Substitutions in a nanobody against a Sphingomonadaceae alpha/beta hydrolase

The starting design is a nanobody (VHH) of 115 residues, modelled against a largely helical patch of an alpha/beta hydrolase from Sphingomonadaceae. All structures and binding effects here are computed estimates that only experiments could confirm.

The target, possibly one domain of a larger protein: PDAAFVAPNAPGLIPHMAAAHQWWPIDTFSMAERSAGADAATPVLDAFITAELETAGLANSRLLLVGFSQGAMMALHMGLRLPEVAAGIVGISGMLVAPERLDAEIRSRPPVLLIHGTEDEVVPFRSMDLAATYLEQAGVPTETHISAGEEHGIAPDGLEAAIAFARRVLV

The starting binder: QVQLQESGGGLVQPGGSLRLSCAASGSAISIYAVGWYRQPPGKQREWVATIRVTGSTDYADSVKGRFAISRDNAKNTVYLQMNDLKPEDTAVYYCNAFNVNGDSWGQGTQVTVSS

The predicted pose of the binder on its target:
Amino acid sequence: PDAAFVAPNAPGLIPHMAAAHQWWPIDTFSMAERSAGADAATPVLDAFITAELETAGLANSRLLLVGFSQGAMMALHMGLRLPEVAAGIVGISGMLVAPERLDAEIRSRPPVLLIHGTEDEVVPFRSMDLAATYLEQAGVPTETHISAGEEHGIAPDGLEAAIAFARRVLV
Amino acid sequence: QVQLQESGGGLVQPGGSLRLSCAASGSAISIYAVGWYRQPPGKQREWVATIRVTGSTDYADSVKGRFAISRDNAKNTVYLQMNDLKPEDTAVYYCNAFNVNGDSWGQGTQVTVSS
Repeated sequence: PDAAFVAPNAPGLIPHMAAAHQWWPIDTFSMAERSAGADAATPVLDAFITAELETAGLANSRLLLVGFSQGAMMALHMGLRLPEVAAGIVGISGMLVAPERLDAEIRSRPPVLLIHGTEDEVVPFRSMDLAATYLEQAGVPTETHISAGEEHGIAPDGLEAAIAFARRVLV
Repeated sequence: QVQLQESGGGLVQPGGSLRLSCAASGSAISIYAVGWYRQPPGKQREWVATIRVTGSTDYADSVKGRFAISRDNAKNTVYLQMNDLKPEDTAVYYCNAFNVNGDSWGQGTQVTVSS
């Protein structure tokens, strides 16, 4: 299809680390460290997306941001702060890194799908409920998909939900 | 600081109904997302349902259409209405109140569905 799918990865020195790259250090997840990391990574990701859309000749209405774990955190953080609304955001096993700042900083309200496993202890399952709460309070159309019994990862049912969501928002 | 106390459990026949209550004290339940979890005999605790501060809800597939979570902020209480109960619903049911500052758990209430 004629759409841009962006799966944020940390800017890296080594391509083989793209799926494992960190946008910021993750051995300690303080609120300040998570938000500072996301803030620092935002202009890098914004520049990348802008270049990719220009190269493809596509508008933000054809942009779907998809992220897993730290990538989900970045997709949510940056995607809601884009002045031109994206087609949607899929956050898999993520969280909002600065939920208290969202109301003041939000620039656009694309539809969001949050996907999470009930047994995730790396990014606790309850993080999805917190994210959904803040997104809903900010007026963001929010859907959830819960993978029963799944830990930190992308389960087949979650992938199916992401594909179905992508079809709905990119039509 | 919120303290939670579950009640409403008991013995019920298959097809029966129960309503569980999660009464909060020490803080307003209205500022928390509240979840119900259950621990069947000999098994790990599993998520059942959530009601968020906004009132939106989610349910485990195994209970959709049979269970309903609701919130009454004036009574500082969250409820789990359980209909069409089955033997596999037998468990100790716990409520959990969660927000950015952390979470609290109740002590649990036993639900037994048996002929």

Residues are numbered sequentially along each chain, without an antibody numbering scheme. The binder's CDR2 lies along a target helix: Thr50 hydrogen-bonds to the target's Asp129, Arg52 forms a salt bridge with it, Val53 rests on Thr133, and Thr54 and Ser56 hydrogen-bond to Glu136. The binder's Asp58 sits near Asp129 and contacts Thr144 and Ile146 on a target strand.

From CDR3, Phe98 and Asp103 meet the target's Arg126, while Val100 lies against its Leu130 and Tyr134. The framework residue Trp47 covers the target's Thr118, Phe125 and Ile146. Each variant is made from the best design so far and compared with it.

1. True or false: with F98N in CDR3, the binder is no longer predicted to bind as well as the starting design? True, it fares far worse. The binder's Phe98 lies against the target's Arg126, and with asparagine there, the complex cannot be modelled reliably. An aromatic ring offers arginine a broad, flat surface, which a small polar amide probably cannot replace. Phenylalanine stays.

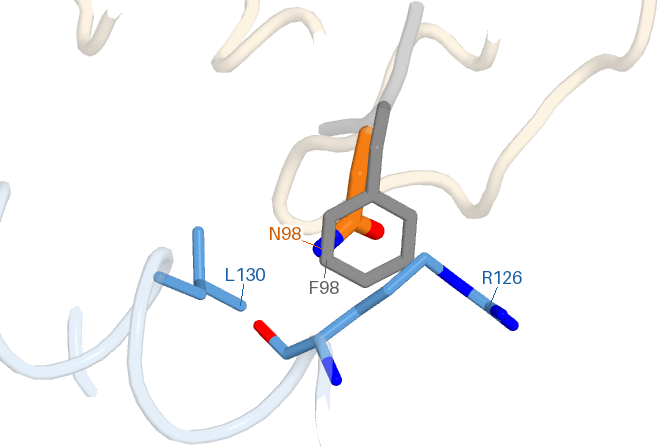
F98N is shown near Arg126 and Leu130, with the old side chain in gray, the new one in orange and the target's residues in blue. Here and below, any dashes link polar atoms that lie close in one sampled model; a bond that most other predictions lack is treated as absent in the text.

2. Is predicted binding worse or better with A33V in CDR1? Better. The binder's Ala33 has no consistent contact with the target, whereas valine reaches Asp129 and Leu130, probably filling spare room beside the helix. The binder's Phe98 also gains contact with Leu130 as Val100 loses it. The gain comes even though the binder's Ser56 and Asp58 lose their hydrogen bonds to Glu136 and Thr144. A33V is carried forward.

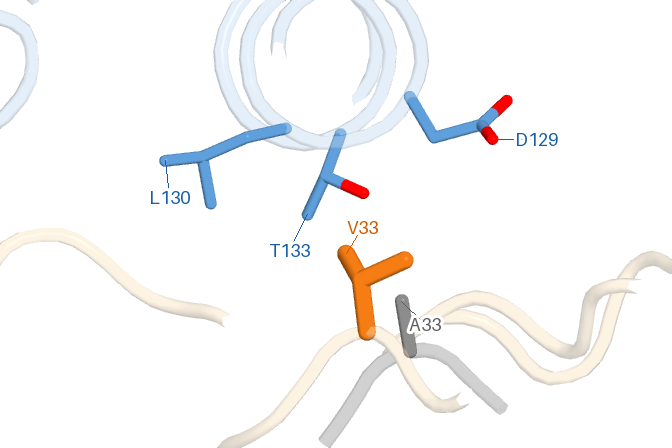
A33V is shown with the target's Asp129, Leu130 and Thr133.

3. What happens to predicted binding if we go with N99Y and D103Q, both in CDR3? It gets far weaker. Beforehand, the binder's Asn99 only grazes the target's Leu130, while Asp103 forms a salt bridge with Arg126. The variant has no dependable placement on the target. Lost charge pairing or the bulk of tyrosine could be responsible, and this variant cannot separate them. Neither is kept.

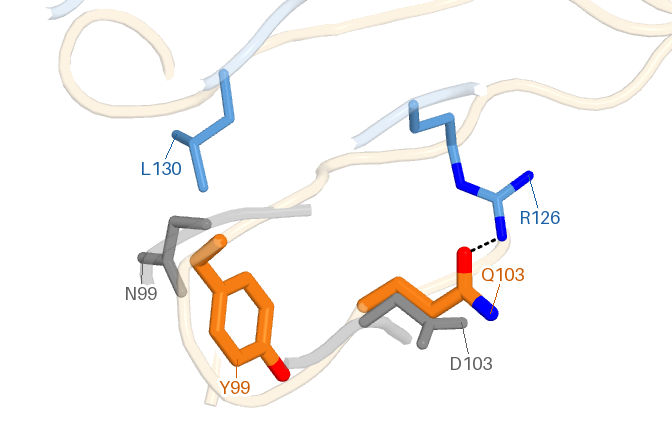
N99Y and D103Q are shown with the target's Arg126 and Leu130.

4. True or false: with D58N in CDR2, the binder is expected to bind less well than the best design so far? False, it is predicted to bind far better. The binder's Asp58 holds a negative charge close to the target's negative Asp129. Asparagine has nearly the same shape, but it is neutral and can donate a hydrogen bond. It does so to Asp129 while keeping the contact with Ile146, and the binder's Arg52 gains a salt bridge with Glu136. Relief of charge repulsion is the likely reason for the gain. D58N joins A33V in the best design so far.

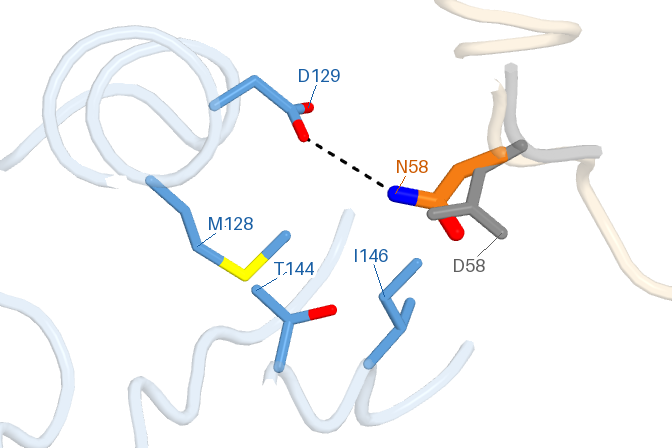
D58N is shown among the target's Met128, Asp129, Thr144 and Ile146.

5. Is modelled binding worse or better with D103N in CDR3? Worse. The binder's Asp103 rests against the target's Arg126 and forms a salt bridge with it, whereas asparagine manages only a hydrogen bond. This is the same chemical swap as at position 58, but the neighbour here is positive, so neutralizing the aspartate appears to remove an attraction. Asp103 stays.

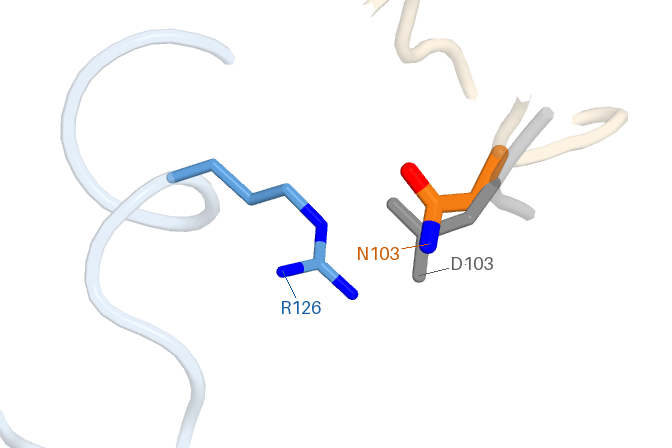
D103N is shown beside the target's Arg126.

6. What does S56R in CDR2 do to predicted binding? Nothing much; it is roughly unchanged. The binder's Ser56 by now only brushes the target's Glu136, and arginine forms a salt bridge with it. The new contact brings no clear benefit, perhaps because the cost of ordering a long side chain and displacing water offsets the attraction. Serine is retained.

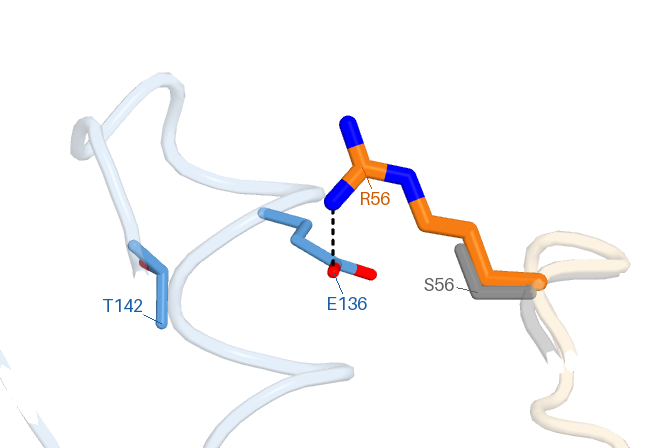
S56R is shown with the target's Glu136 and Thr142.

7. True or false: with R52L in CDR2, predicted binding falls short of the best design so far? True, and by a large margin. The binder's Arg52 lies against the target's Asp129 and Ala132 and forms salt bridges with Asp129 and Glu136. Leucine merely touches Asp129, and a hydrogen bond gained from the binder's Thr50 to that residue does not compensate. This acidic stretch of helix seems to need arginine's reach and positive charge. R52L is dropped.

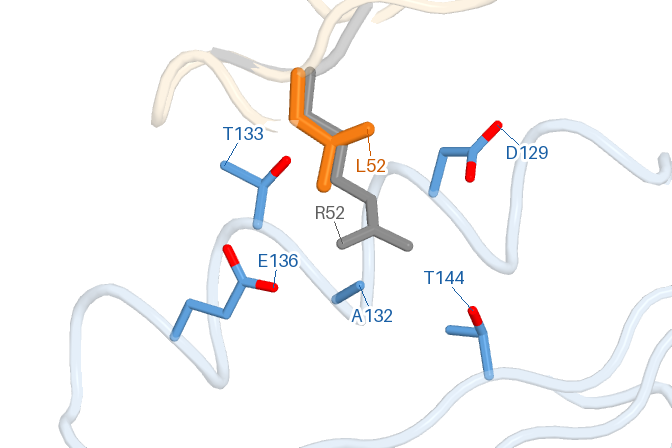
R52L is shown facing the target's Asp129, Ala132, Thr133, Glu136 and Thr144.

8. Is binding expected to be worse or better with R52W in CDR2 and N96S in CDR3? Far worse. No trustworthy arrangement of the complex emerges. Tryptophan cannot form the salt bridges that Arg52 makes with the target's Asp129 and Glu136, while the binder's Asn96 has only a faint contact with Arg126 to lose. Given the leucine result, position 52 is the likelier cause, though N96S is not tested alone. Both are discarded.

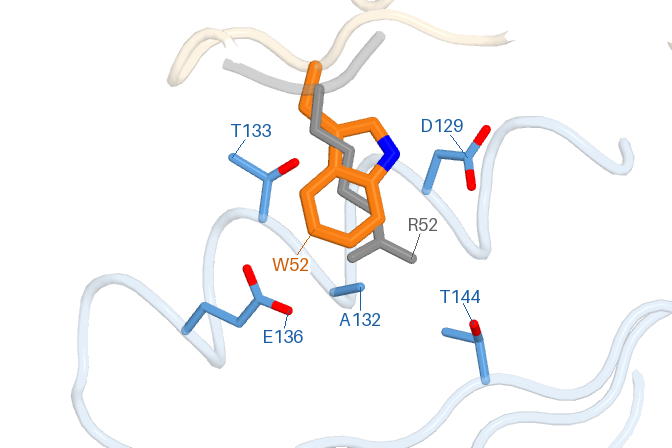
R52W is shown with the target's Asp129, Ala132, Thr133, Glu136 and Thr144.

9. What happens to modelled binding with F98V and V100M in CDR3? It becomes much weaker. The binder's Phe98 spans the target's Arg126 and Leu130, but valine reaches only Arg126. The binder's Val100 sits against the target's Pro99 and Tyr134, and methionine keeps Tyr134 while trading Pro99 for the charged Glu100. Both substitutions give up a nonpolar partner, so either could contribute. Neither is carried forward.

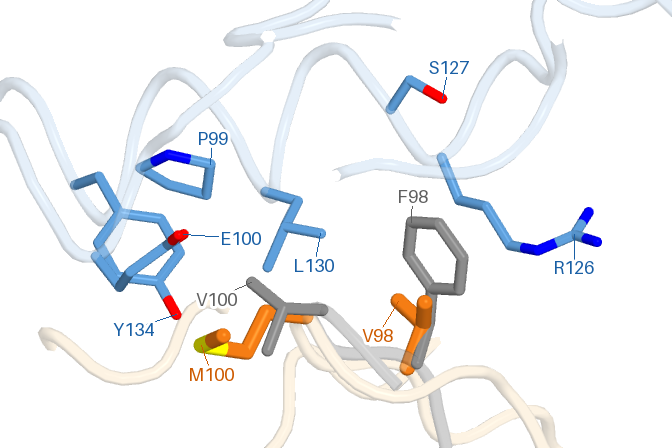
F98V and V100M are shown with the target's Pro99, Glu100, Arg126, Ser127, Leu130 and Tyr134.

10. True or false: with S56Q in CDR2, the binder is predicted to lose ground against the best design so far? False, it does about as well. Glutamine is longer than serine, yet it too makes only glancing contact with the target's Glu136. Together with the arginine result, this suggests that the interface depends little on this side chain. Ser56 remains.

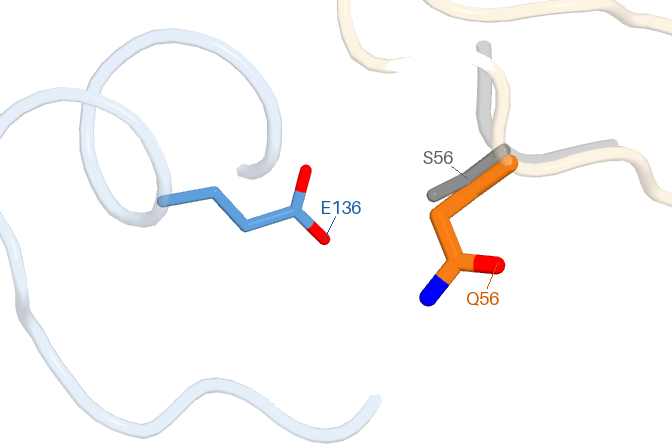
S56Q is shown beside the target's Glu136.

11. Is predicted binding worse or better with V33H in CDR1 and T54R in CDR2? Much worse. The binder's Val33 fits against the target's Asp129 and Leu130, and Thr54 hydrogen-bonds to Glu136. With both replaced, the way the binder sits becomes uncertain. Arginine might seem a natural partner for glutamate, but both new side chains are larger and may crowd the helix. Their effects cannot be separated, and neither is kept.

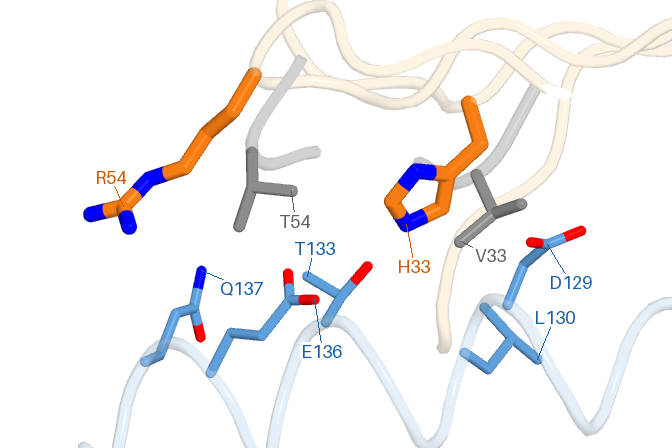
V33H and T54R are shown with the target's Asp129, Leu130, Thr133, Glu136 and Gln137.

12. What happens to computed binding if we go with S56G in CDR2? It stays about the same. Glycine has no side chain, and the light contact between the binder's Ser56 and the target's Glu136 disappears. Since arginine, glutamine and glycine all perform much like serine, position 56 appears to be a tolerant edge of the interface. The best design so far is unchanged.

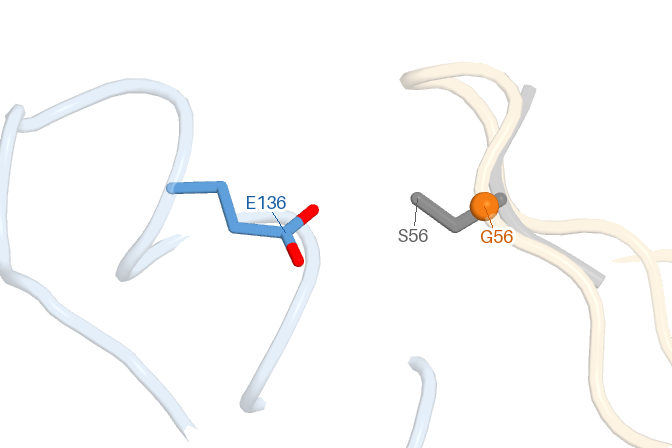
S56G is shown next to the target's Glu136.

13. True or false: with F98L and D103S in CDR3, the binder is no longer expected to match the best design so far? True, predicted binding is far weaker. Leucine keeps Phe98's contact with the target's Arg126 but misses Leu130, and serine trades Asp103's salt bridge for a slight touch on Arg126. Elsewhere the binder's Tyr37 meets Arg126, and Thr50 and Ser56 gain hydrogen bonds to Asp129 and Glu136. These additions apparently cannot make up for losing the ring and the charge together. Both substitutions are dropped.

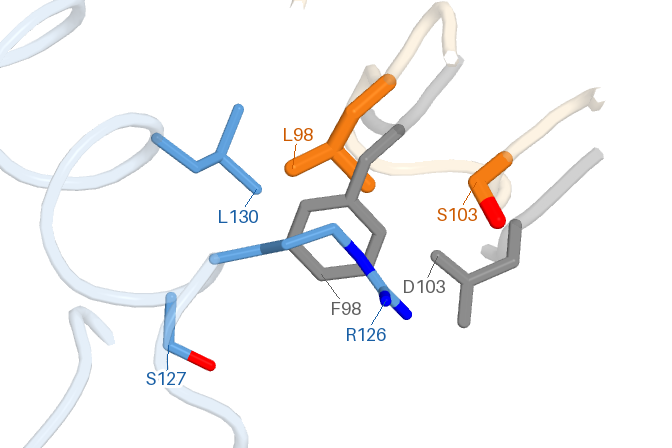
F98L and D103S are shown with the target's Arg126, Ser127 and Leu130.

14. Is modelled binding worse or better with V53P in CDR2 and G102E in CDR3? Better. Proline rests on the target's Thr133 just as valine does, and neither glycine nor glutamate at binder position 102 has a lasting contact with the target. The contacts therefore do not explain the gain. Both substitutions restrict backbone freedom and might steady their loops, but that is conjecture, and neither can be credited alone. Both are carried forward.

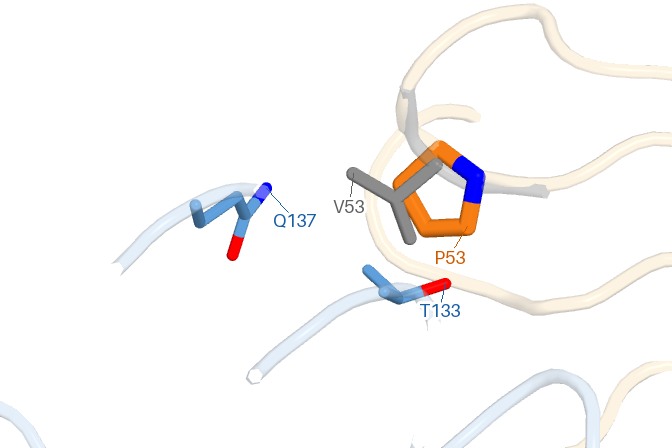
V53P is shown with the target's Thr133 and Gln137.

15. What happens to predicted binding with R52N in CDR2 and N99Y in CDR3? It weakens greatly. Asparagine at binder position 52 still touches the target's Asp129 but loses the salt bridges to Asp129 and Glu136. The binder's Asn99 only skims Leu130 and Tyr134, whereas tyrosine hydrogen-bonds to Tyr134. Meanwhile the binder's Val100 loses Tyr134, and Tyr37 and Asn96 engage Arg126. The outcome fits the other replacements of Arg52, although N99Y may share the blame. Neither is kept.

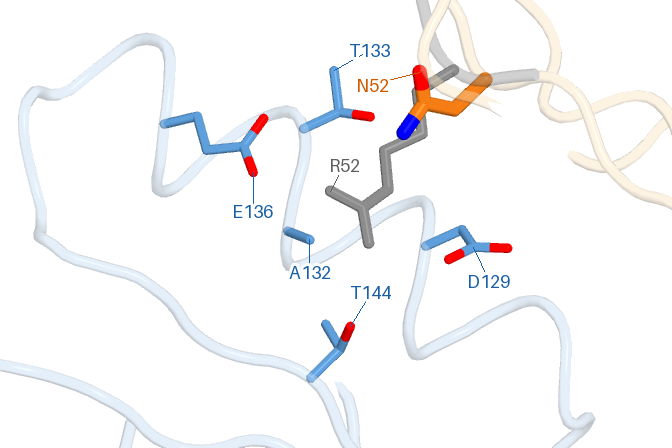
R52N is shown with the target's Asp129, Ala132, Thr133, Glu136 and Thr144.

16. True or false: with F98L and D103E in CDR3, the binder is predicted to bind less well than the best design so far? True, it does worse. Glutamate preserves Asp103's salt bridge to the target's Arg126, while leucine again lacks Phe98's contact with Leu130. The binder's Arg52, Thr54 and Val100 add contacts with Thr133, Glu136 and Leu130, respectively. The loss is milder than when F98L is paired with serine, which fits a benefit from negative charge at position 103, although the two variants have different parents. Neither substitution is adopted.

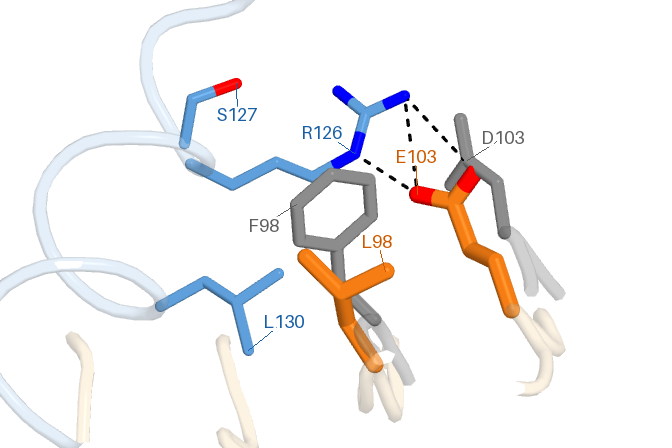
F98L and D103E are shown with the target's Arg126, Ser127 and Leu130.

The best design overall is variant 14, which carries A33V, V53P, D58N and G102E. It is predicted to bind far better than the starting design, and its interface is modelled with confidence.

Its sequence: QVQLQESGGGLVQPGGSLRLSCAASGSAISIYVVGWYRQPPGKQREWVATIRPTGSTNYADSVKGRFAISRDNAKNTVYLQMNDLKPEDTAVYYCNAFNVNEDSWGQGTQVTVSS

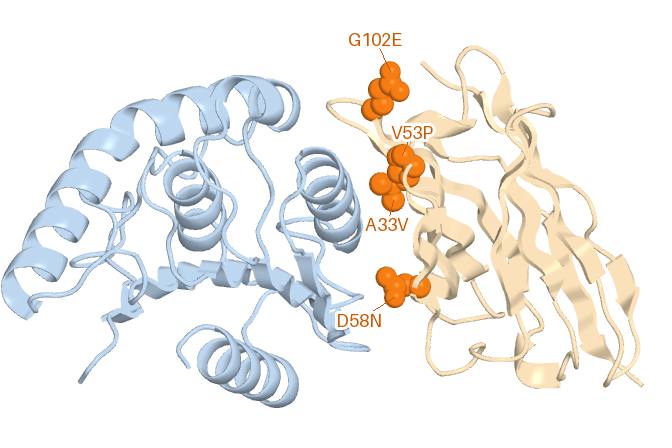
The whole final complex is shown with the target in pale blue, the binder in pale orange and the side chains that differ from the start as orange spheres.

Against the target's acidic Asp129 and Glu136, the predictions favor arginine at binder position 52 and neutral asparagine over aspartate at 58. In the final model, Asn58 rests on Ile146 without its earlier hydrogen bond to Asp129, so avoiding the like charge may matter more than that bond. Around the target's Arg126 and Leu130, the predictions favor phenylalanine at binder position 98, a negative charge at 103, and a compact hydrophobic valine at 33.

Pro53 and Glu102 in the binder are favored as a pair, and position 56 accepts every replacement tried. The binder's Trp47, Thr50, Thr54 and Val100 complete the interface, though none is varied alone. The models argue against replacing Arg52, shrinking Phe98, neutralizing Asp103, enlarging positions 33 and 54 together, or leaving a negative charge beside the target's Asp129.